Q: The target is the Co-chaperone DjlA N-terminal domain-containing protein from a Gammaproteobacteria bacterium.

Target sequence: MKDLFKRFFQDHLELVDKPDDPGHRIRVAAAALMIEVARADFDMDAEELSSIEALLQSTLSLDQEELVSLIDMAHVESRDSTSLHAFTRLIHEHYDEAQKVQLFEHLWAVAYADGRLDKYEEYLLRKIADLIYLPHQHFVQSKLRVLEAREQND

Starting minibinder: SIRSFFSYAINKYNKGLFVLVFAILFESNDLSDEAQEELYSLRDEADRIFDRRYELKKDGSASDEEIEEAFKRLLELVEEIIEIVRESQ

Here is the predicted structure of the unmutated complex.
Amino acid sequence: MKDLFKRFFQDHLELVDKPDDPGHRIRVAAAALMIEVARADFDMDAEELSSIEALLQSTLSLDQEELVSLIDMAHVESRDSTSLHAFTRLIHEHYDEAQKVQLFEHLWAVAYADGRLDKYEEYLLRKIADLIYLPHQHFVQSKLRVLEAREQND
Amino acid sequence: SIRSFFSYAINKYNKGLFVLVFAILFESNDLSDEAQEELYSLRDEADRIFDRRYELKKDGSASDEEIEEAFKRLLELVEEIIEIVRESQ
């Protein structure tokens, strides 16, 4: 069984050497960061987390390494997971500043979904911003845009 | 399916899950500027309807018809969101 799994994994890695979508790993990284923020904010049960992982696997065509990284991040008790640093590195290396701002507008929207922001969520968002080298002014600006949009309801 | 995840969030009154699924869908696709603006408008309307449904449920005096109308509108918004993303591919 382990040998069959290794062979299956190696065969898929060879197919991934010719990706149909060069942005695939970057999109997986963005989705993973959004899930981590959501997990920090509200108490996702195991069924809900499994459903989101299945959505990602089917929608993004995750390979086994990517799935393992997402599972590892979901089970890490600390804020400094190896998977978190890997995902943020991919975002920093491939996103321009406008894309980073857009990502953070989504991260703030997820964090503020219930109308509250606790210290852990804000710390996590600041850590992500630092790891992707998002300038402080853009970090604050993306937060204010999300707050203003919620107040105006347009 | 993506529709099933949106519907689950709506049925559970879970705006956080709705916003998460929306954000994943948005970031997972190459979207024109026009599609992005349309999607943001739909998300903002959905957000307002989620808040209205919560208030109607708490109020206790809201009619079953008012609650059902909000639910139907959220489902319509989900279909519009999915169609915009599909057309962008």

All structures and binding effects here are inferred by computation rather than observed.

The first step swaps A23R and R43F into the binder. What happens?

A: Predicted affinity decreases sharply. The binder's small A23 rests against the target's H106, while R43 only grazes target H106 and A109. Arginine may be too bulky for position 23, but the variant has no reliable placement, and either swap could be responsible. The starting design remains the incumbent, the best so far.

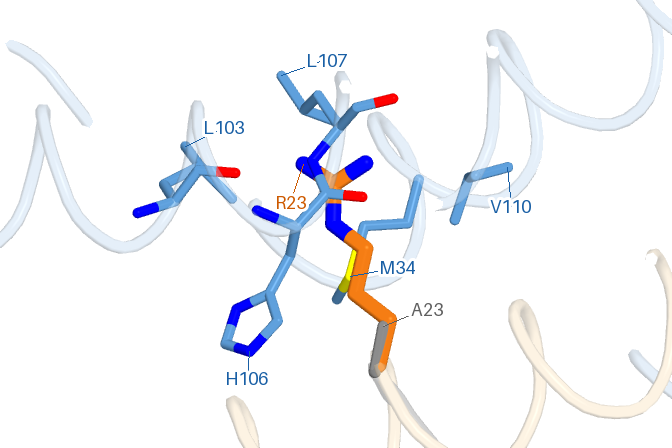
A23R laid onto the earlier pose near target M34, H106 and V110, with the old side chain gray, the new one orange and target residues blue. The close-ups each come from a single predicted structure, whose polar contacts are dashed; the text counts only contacts that most of the models share.

Q: What about I2V with F26E?

A: This variant is predicted to bind far worse. In the binder's first helix, I2 just brushes target L55; in the second, F26 lies against target Q102 and H106. Replacing that ring with a negative charge is a plausible cause, though no dependable complex emerges to show it.

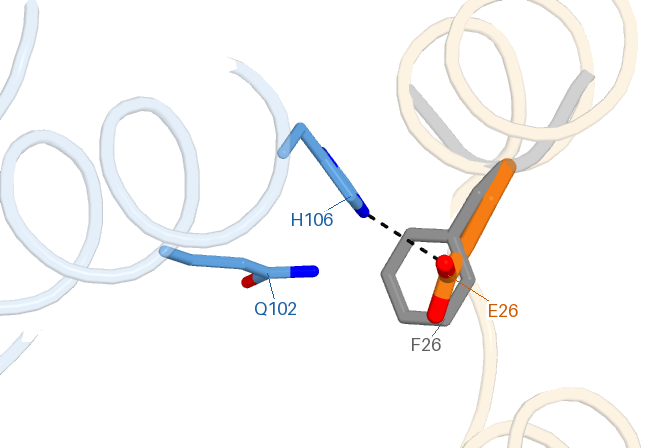
F26E beside target Q102 and H106.

Q: And F5N with V19A?

A: The pair is predicted to be harmful. Binder position 5 keeps target L55 but loses S51, and position 19 keeps target V110 but loses A109 and A113. Binder A23 gains contact with target M34, yet the K15 hydrogen bond to target A113 and the D47 salt bridge to target R150 disappear. Both swaps remove nonpolar surface, which probably loosens the fit.

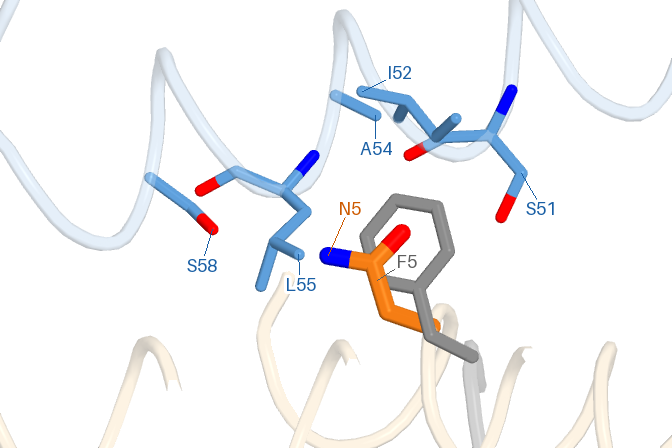
F5N near target S51, I52 and L55.

Q: How does K15L fare alone?

A: It is predicted to be harmless, with no clear gain, so the incumbent stays. Binder K15 hydrogen-bonds to the backbone of target A113 but sits near the similarly charged target R150. Leucine still touches A113 and gives up both the bond and the repulsion, which may cancel out. Meanwhile, binder D47 settles against R150 and V19 slips off A113.

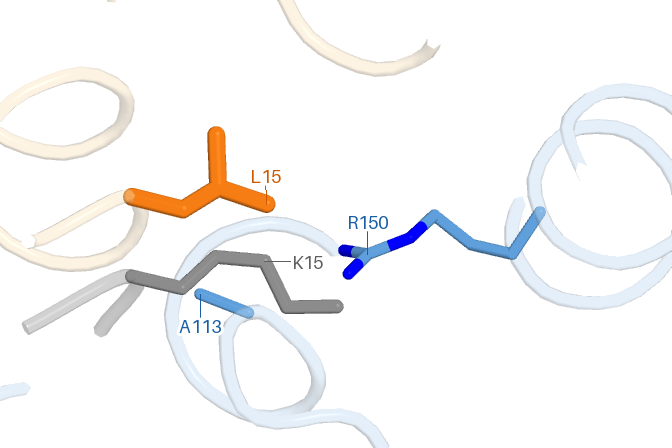
K15L beside target A113 and R150.

Q: Next is L20M with E27G.

A: Predicted affinity drops steeply. Binder L20 fills a nonpolar patch of target M34, I35, A38 and I52. Binder E27 hydrogen-bonds to target Y95, Q102 and H106. Glycine cannot make those side-chain bonds and tends to weaken helices, while methionine changes the shape presented to the patch. With no trustworthy placement, their shares are unknown.

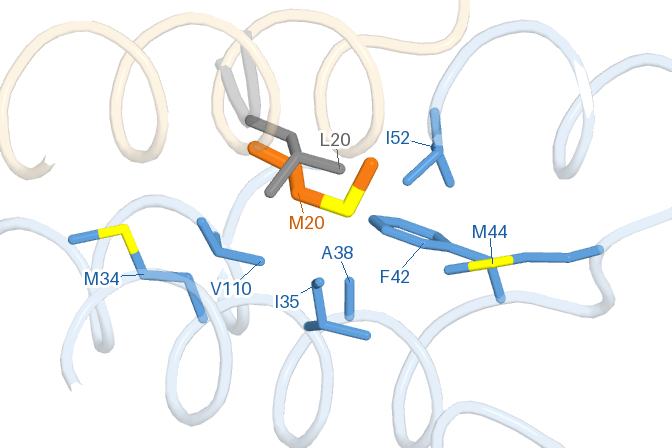
L20M among target M34, I35, A38 and I52.

Q: What do F5D and A23V do?

A: They are predicted to be damaging. Aspartate would put a charge where binder F5 covers target S51 and L55, and branched valine may crowd target H106. Both are inferences, since the variant's position on the target is uncertain.

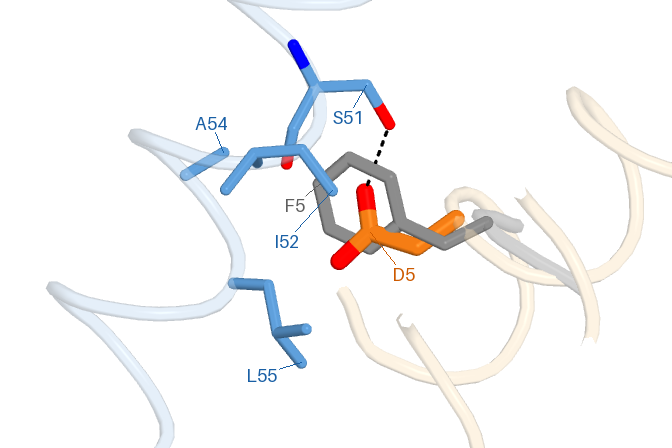
F5D near target S51, I52 and L55.

Q: Suppose the swaps are K15V and S28N.

A: The design is predicted to bind worse, and it has no firm placement. Binder S28 scarcely reaches target R27 and L60. Valine cannot keep the K15 bond to target A113, but leucine loses that too without a predicted penalty. Valine's poorer fit in helices, or the new asparagine, may matter more.

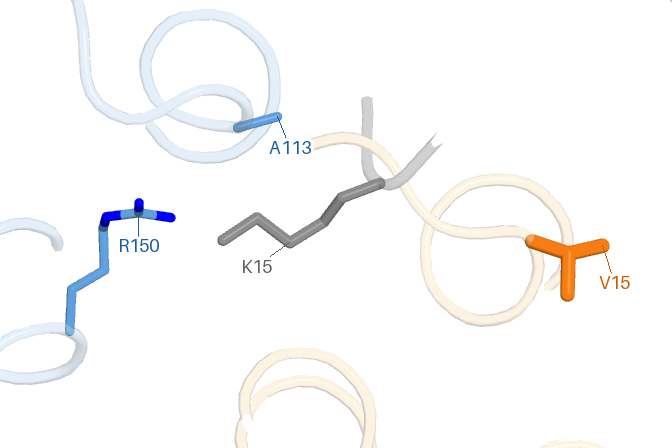
K15V laid onto the earlier pose beside target A113 and R150.

Q: And R43Q by itself?

A: It is predicted to be tolerated, leaving the incumbent in place. In the binder's third helix, R43 lightly touches target H106 and A109, whereas glutamine makes no lasting contact. Binder K15 also lets go of target A113, and D47 loses its salt bridge to target R150, suggesting that these links are dispensable here.

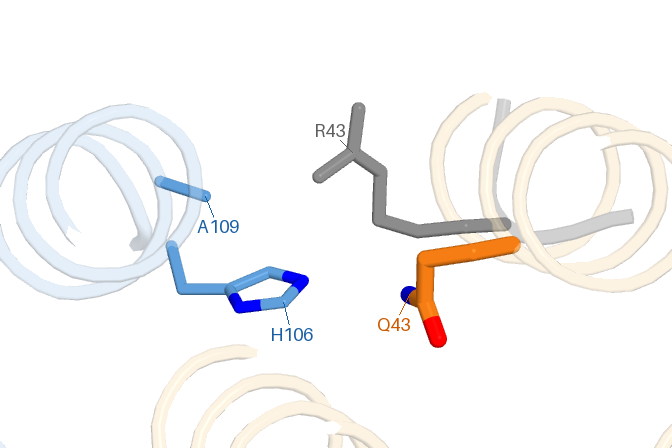
R43Q near target H106 and A109.

Q: What follows from L20Q with F26Y?

A: Together they are predicted to be severely damaging. Glutamine would bring a polar amide into the greasy patch around target M34, I35 and I52, while tyrosine adds a hydroxyl near target Q102 and H106. The amide seems the likelier problem, but no credible complex is available to separate them.

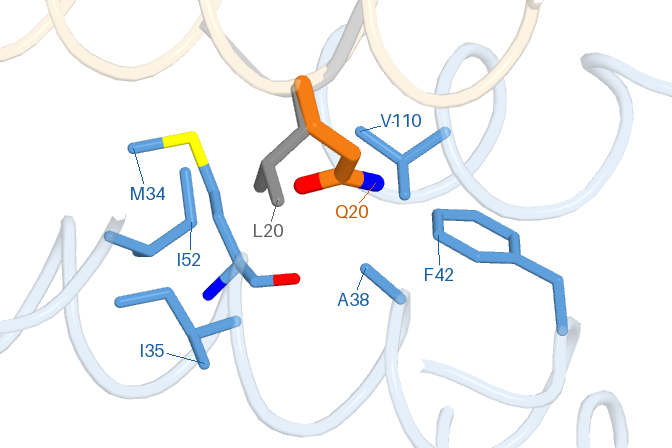
L20Q laid onto the earlier pose among target M34, I35, A38 and I52.

Q: How about R43T?

A: Predicted affinity decreases, and the placement becomes unreliable. Arginine's faint contacts with target H106 and A109 don't explain this, since glutamine does without them. Threonine branches close to the backbone and may suit the binder's helix less well than either longer residue.

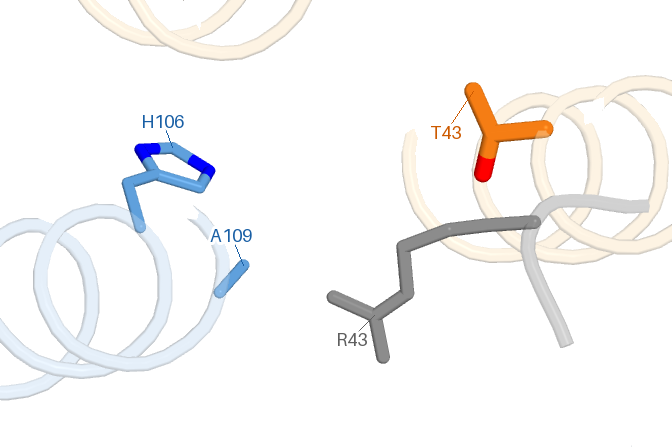
R43T near target H106 and A109.

Q: Now F22Q with A23V?

A: The combination is predicted to bind much worse, with no convincing placement. Binder F22 skims target H106, and A23 sits against it. Each variant that enlarges position 23 has fared poorly, hinting at limited room, although each carries a second swap.

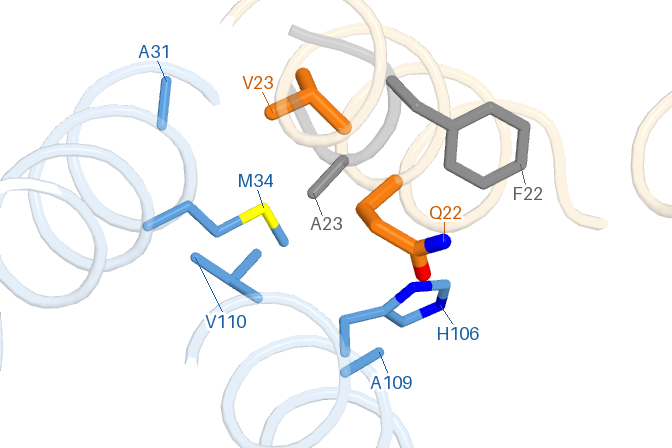
A23V and F22Q near target M34, H106 and A109.

Q: What is the effect of Y8W with K15A?

A: It is predicted to be harmful. Binder Y8 leans on target E48, where tryptophan may be too large, and alanine shortens the side chain reaching target A113. The complex is too uncertain to show which matters.

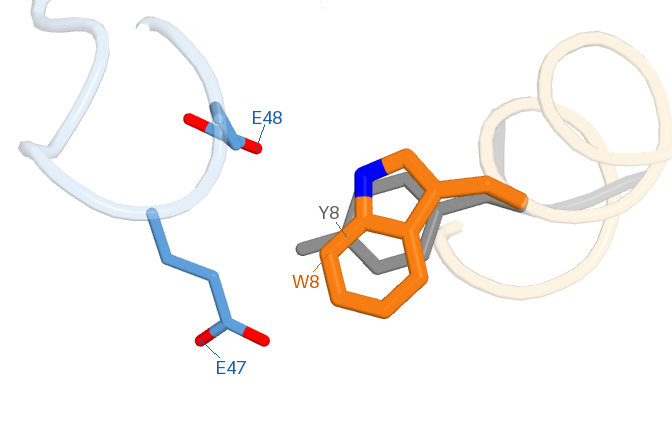
Y8W laid onto the earlier pose beside target E47 and E48.

Q: And F5I with F26S?

A: This design is predicted to bind better and becomes the incumbent. Binder I5 keeps target S51 and L55 and adds A54, so a branched nonpolar side chain appears to suit that helix face. Binder S26 trades the ring's packing for a hydrogen bond to target H106. Binder F22 now rests on H106, while E27 and Y40 lose their hydrogen bonds to it. Neither swap can take sole credit.

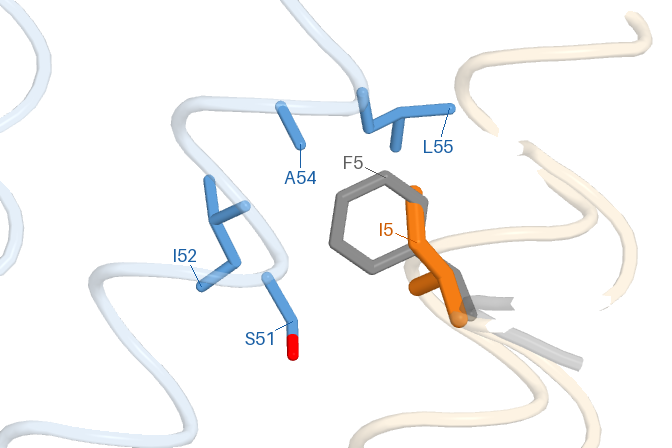
F5I against target S51, A54 and L55.

Q: On that incumbent, what about Y8F with E27P?

A: Predicted affinity decreases greatly, and no reliable complex forms. Binder Y8 now hydrogen-bonds to target E47, which phenylalanine cannot do. Binder E27 bonds to target Y95 and nestles against M34, L103 and H106. Proline would remove that bond and probably distort the helix, making it the stronger suspect.

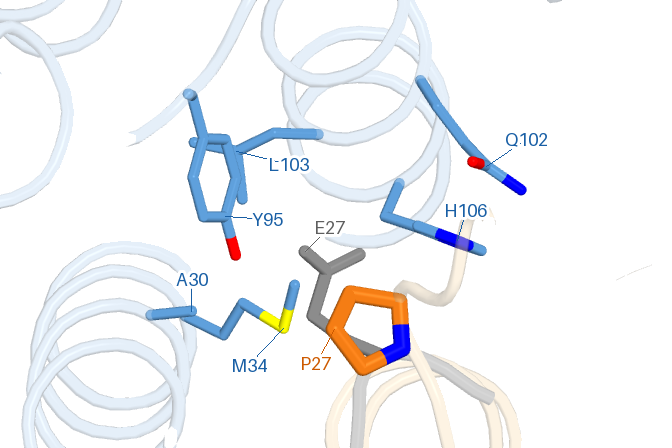
E27P near target M34, Y95, L103 and H106.

Q: What does G16K do?

A: It is predicted to be advantageous and is carried forward. Binder G16, in the second helix, hardly meets target F42, A113 and D114. Lysine lays its long chain against target A38, V110, A113 and D114, and forms salt bridges with D41, D114 and E121. Binder L20 also picks up target I35. This swap stands alone, so the gain is its own, probably from filling open space and matching an acidic cluster.

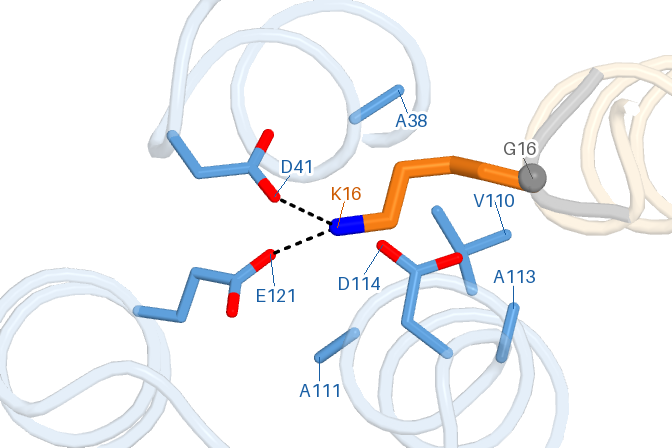
G16K among target A38, D41, V110, D114 and E121.

Q: And Y8V with S26F?

A: The pair is predicted to be helpful, giving a new incumbent. Binder V8 still touches target E47, but loses the hydrogen bond to it and the contact with E48. Binder K12 gains salt bridges to target D45 and E47, perhaps because the smaller neighbor leaves room. The restored F26 covers target Q102 and H106 in place of serine's hydrogen bond, and binder F22 leaves H106. Either swap may drive the gain.

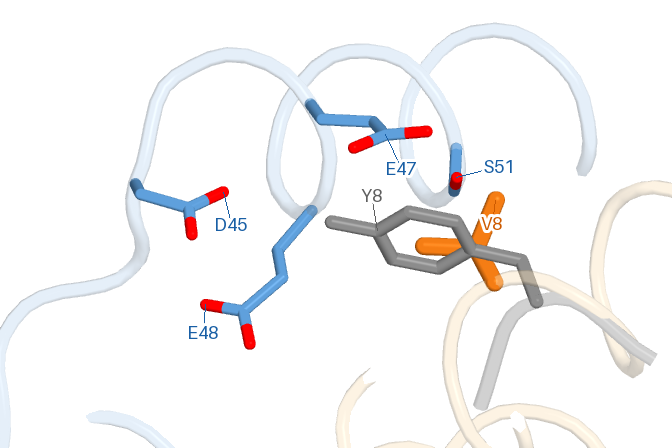
Y8V near target D45, E47 and E48.

Q: Which design is best overall?

A: That last incumbent, which carries F5I, Y8V and G16K, with position 26 back to phenylalanine. It is predicted to bind far better than the start, and its modelled interface is confident.

Final sequence: SIRSIFSVAINKYNKKLFVLVFAILFESNDLSDEAQEELYSLRDEADRIFDRRYELKKDGSASDEEIEEAFKRLLELVEEIIEIVRESQ

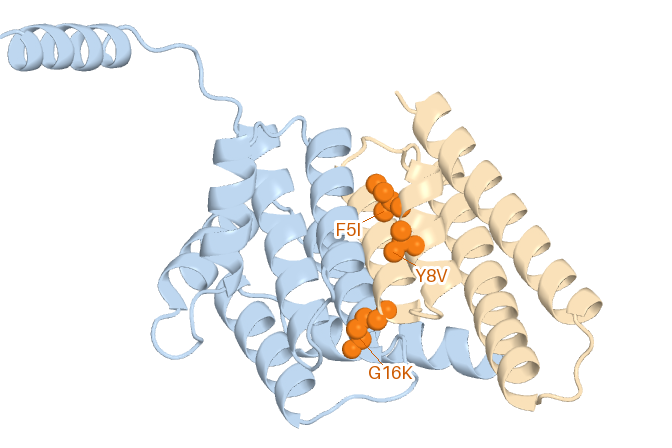
The final complex, with the target pale blue, the binder pale orange and side chains that differ from the start as orange spheres.

Q: So what does this target want from a binder?

A: The predictions favor a nonpolar core flanked by matched charges. The binder's second helix carries most of it: L20 and I24 cover the target surface around I35, L17 meets target I52, and V19 meets target A109, V110 and A113. From the first helix, nonpolar I5 covers target S51, A54 and L55.

Positive side chains suit the target's acidic spots. Binder K16, the only gain isolated to one swap, pairs with target D41 and E121 in the final model. Binder K12 pairs with target D45 and E47, beside a compact V8.

Around target H106, the predictions favor a small residue at binder position 23, a hydrogen-bonding glutamate at 27 and phenylalanine at 26, though serine there also appears in an improved design. Binder positions 15 and 43 accept leucine and glutamine, respectively.

The predictions disfavor threonine at 43. Less certainly, because the swaps come in pairs, they argue against polar residues at 5 or 20, shrinking 19, enlarging 23, and glycine or proline at 27.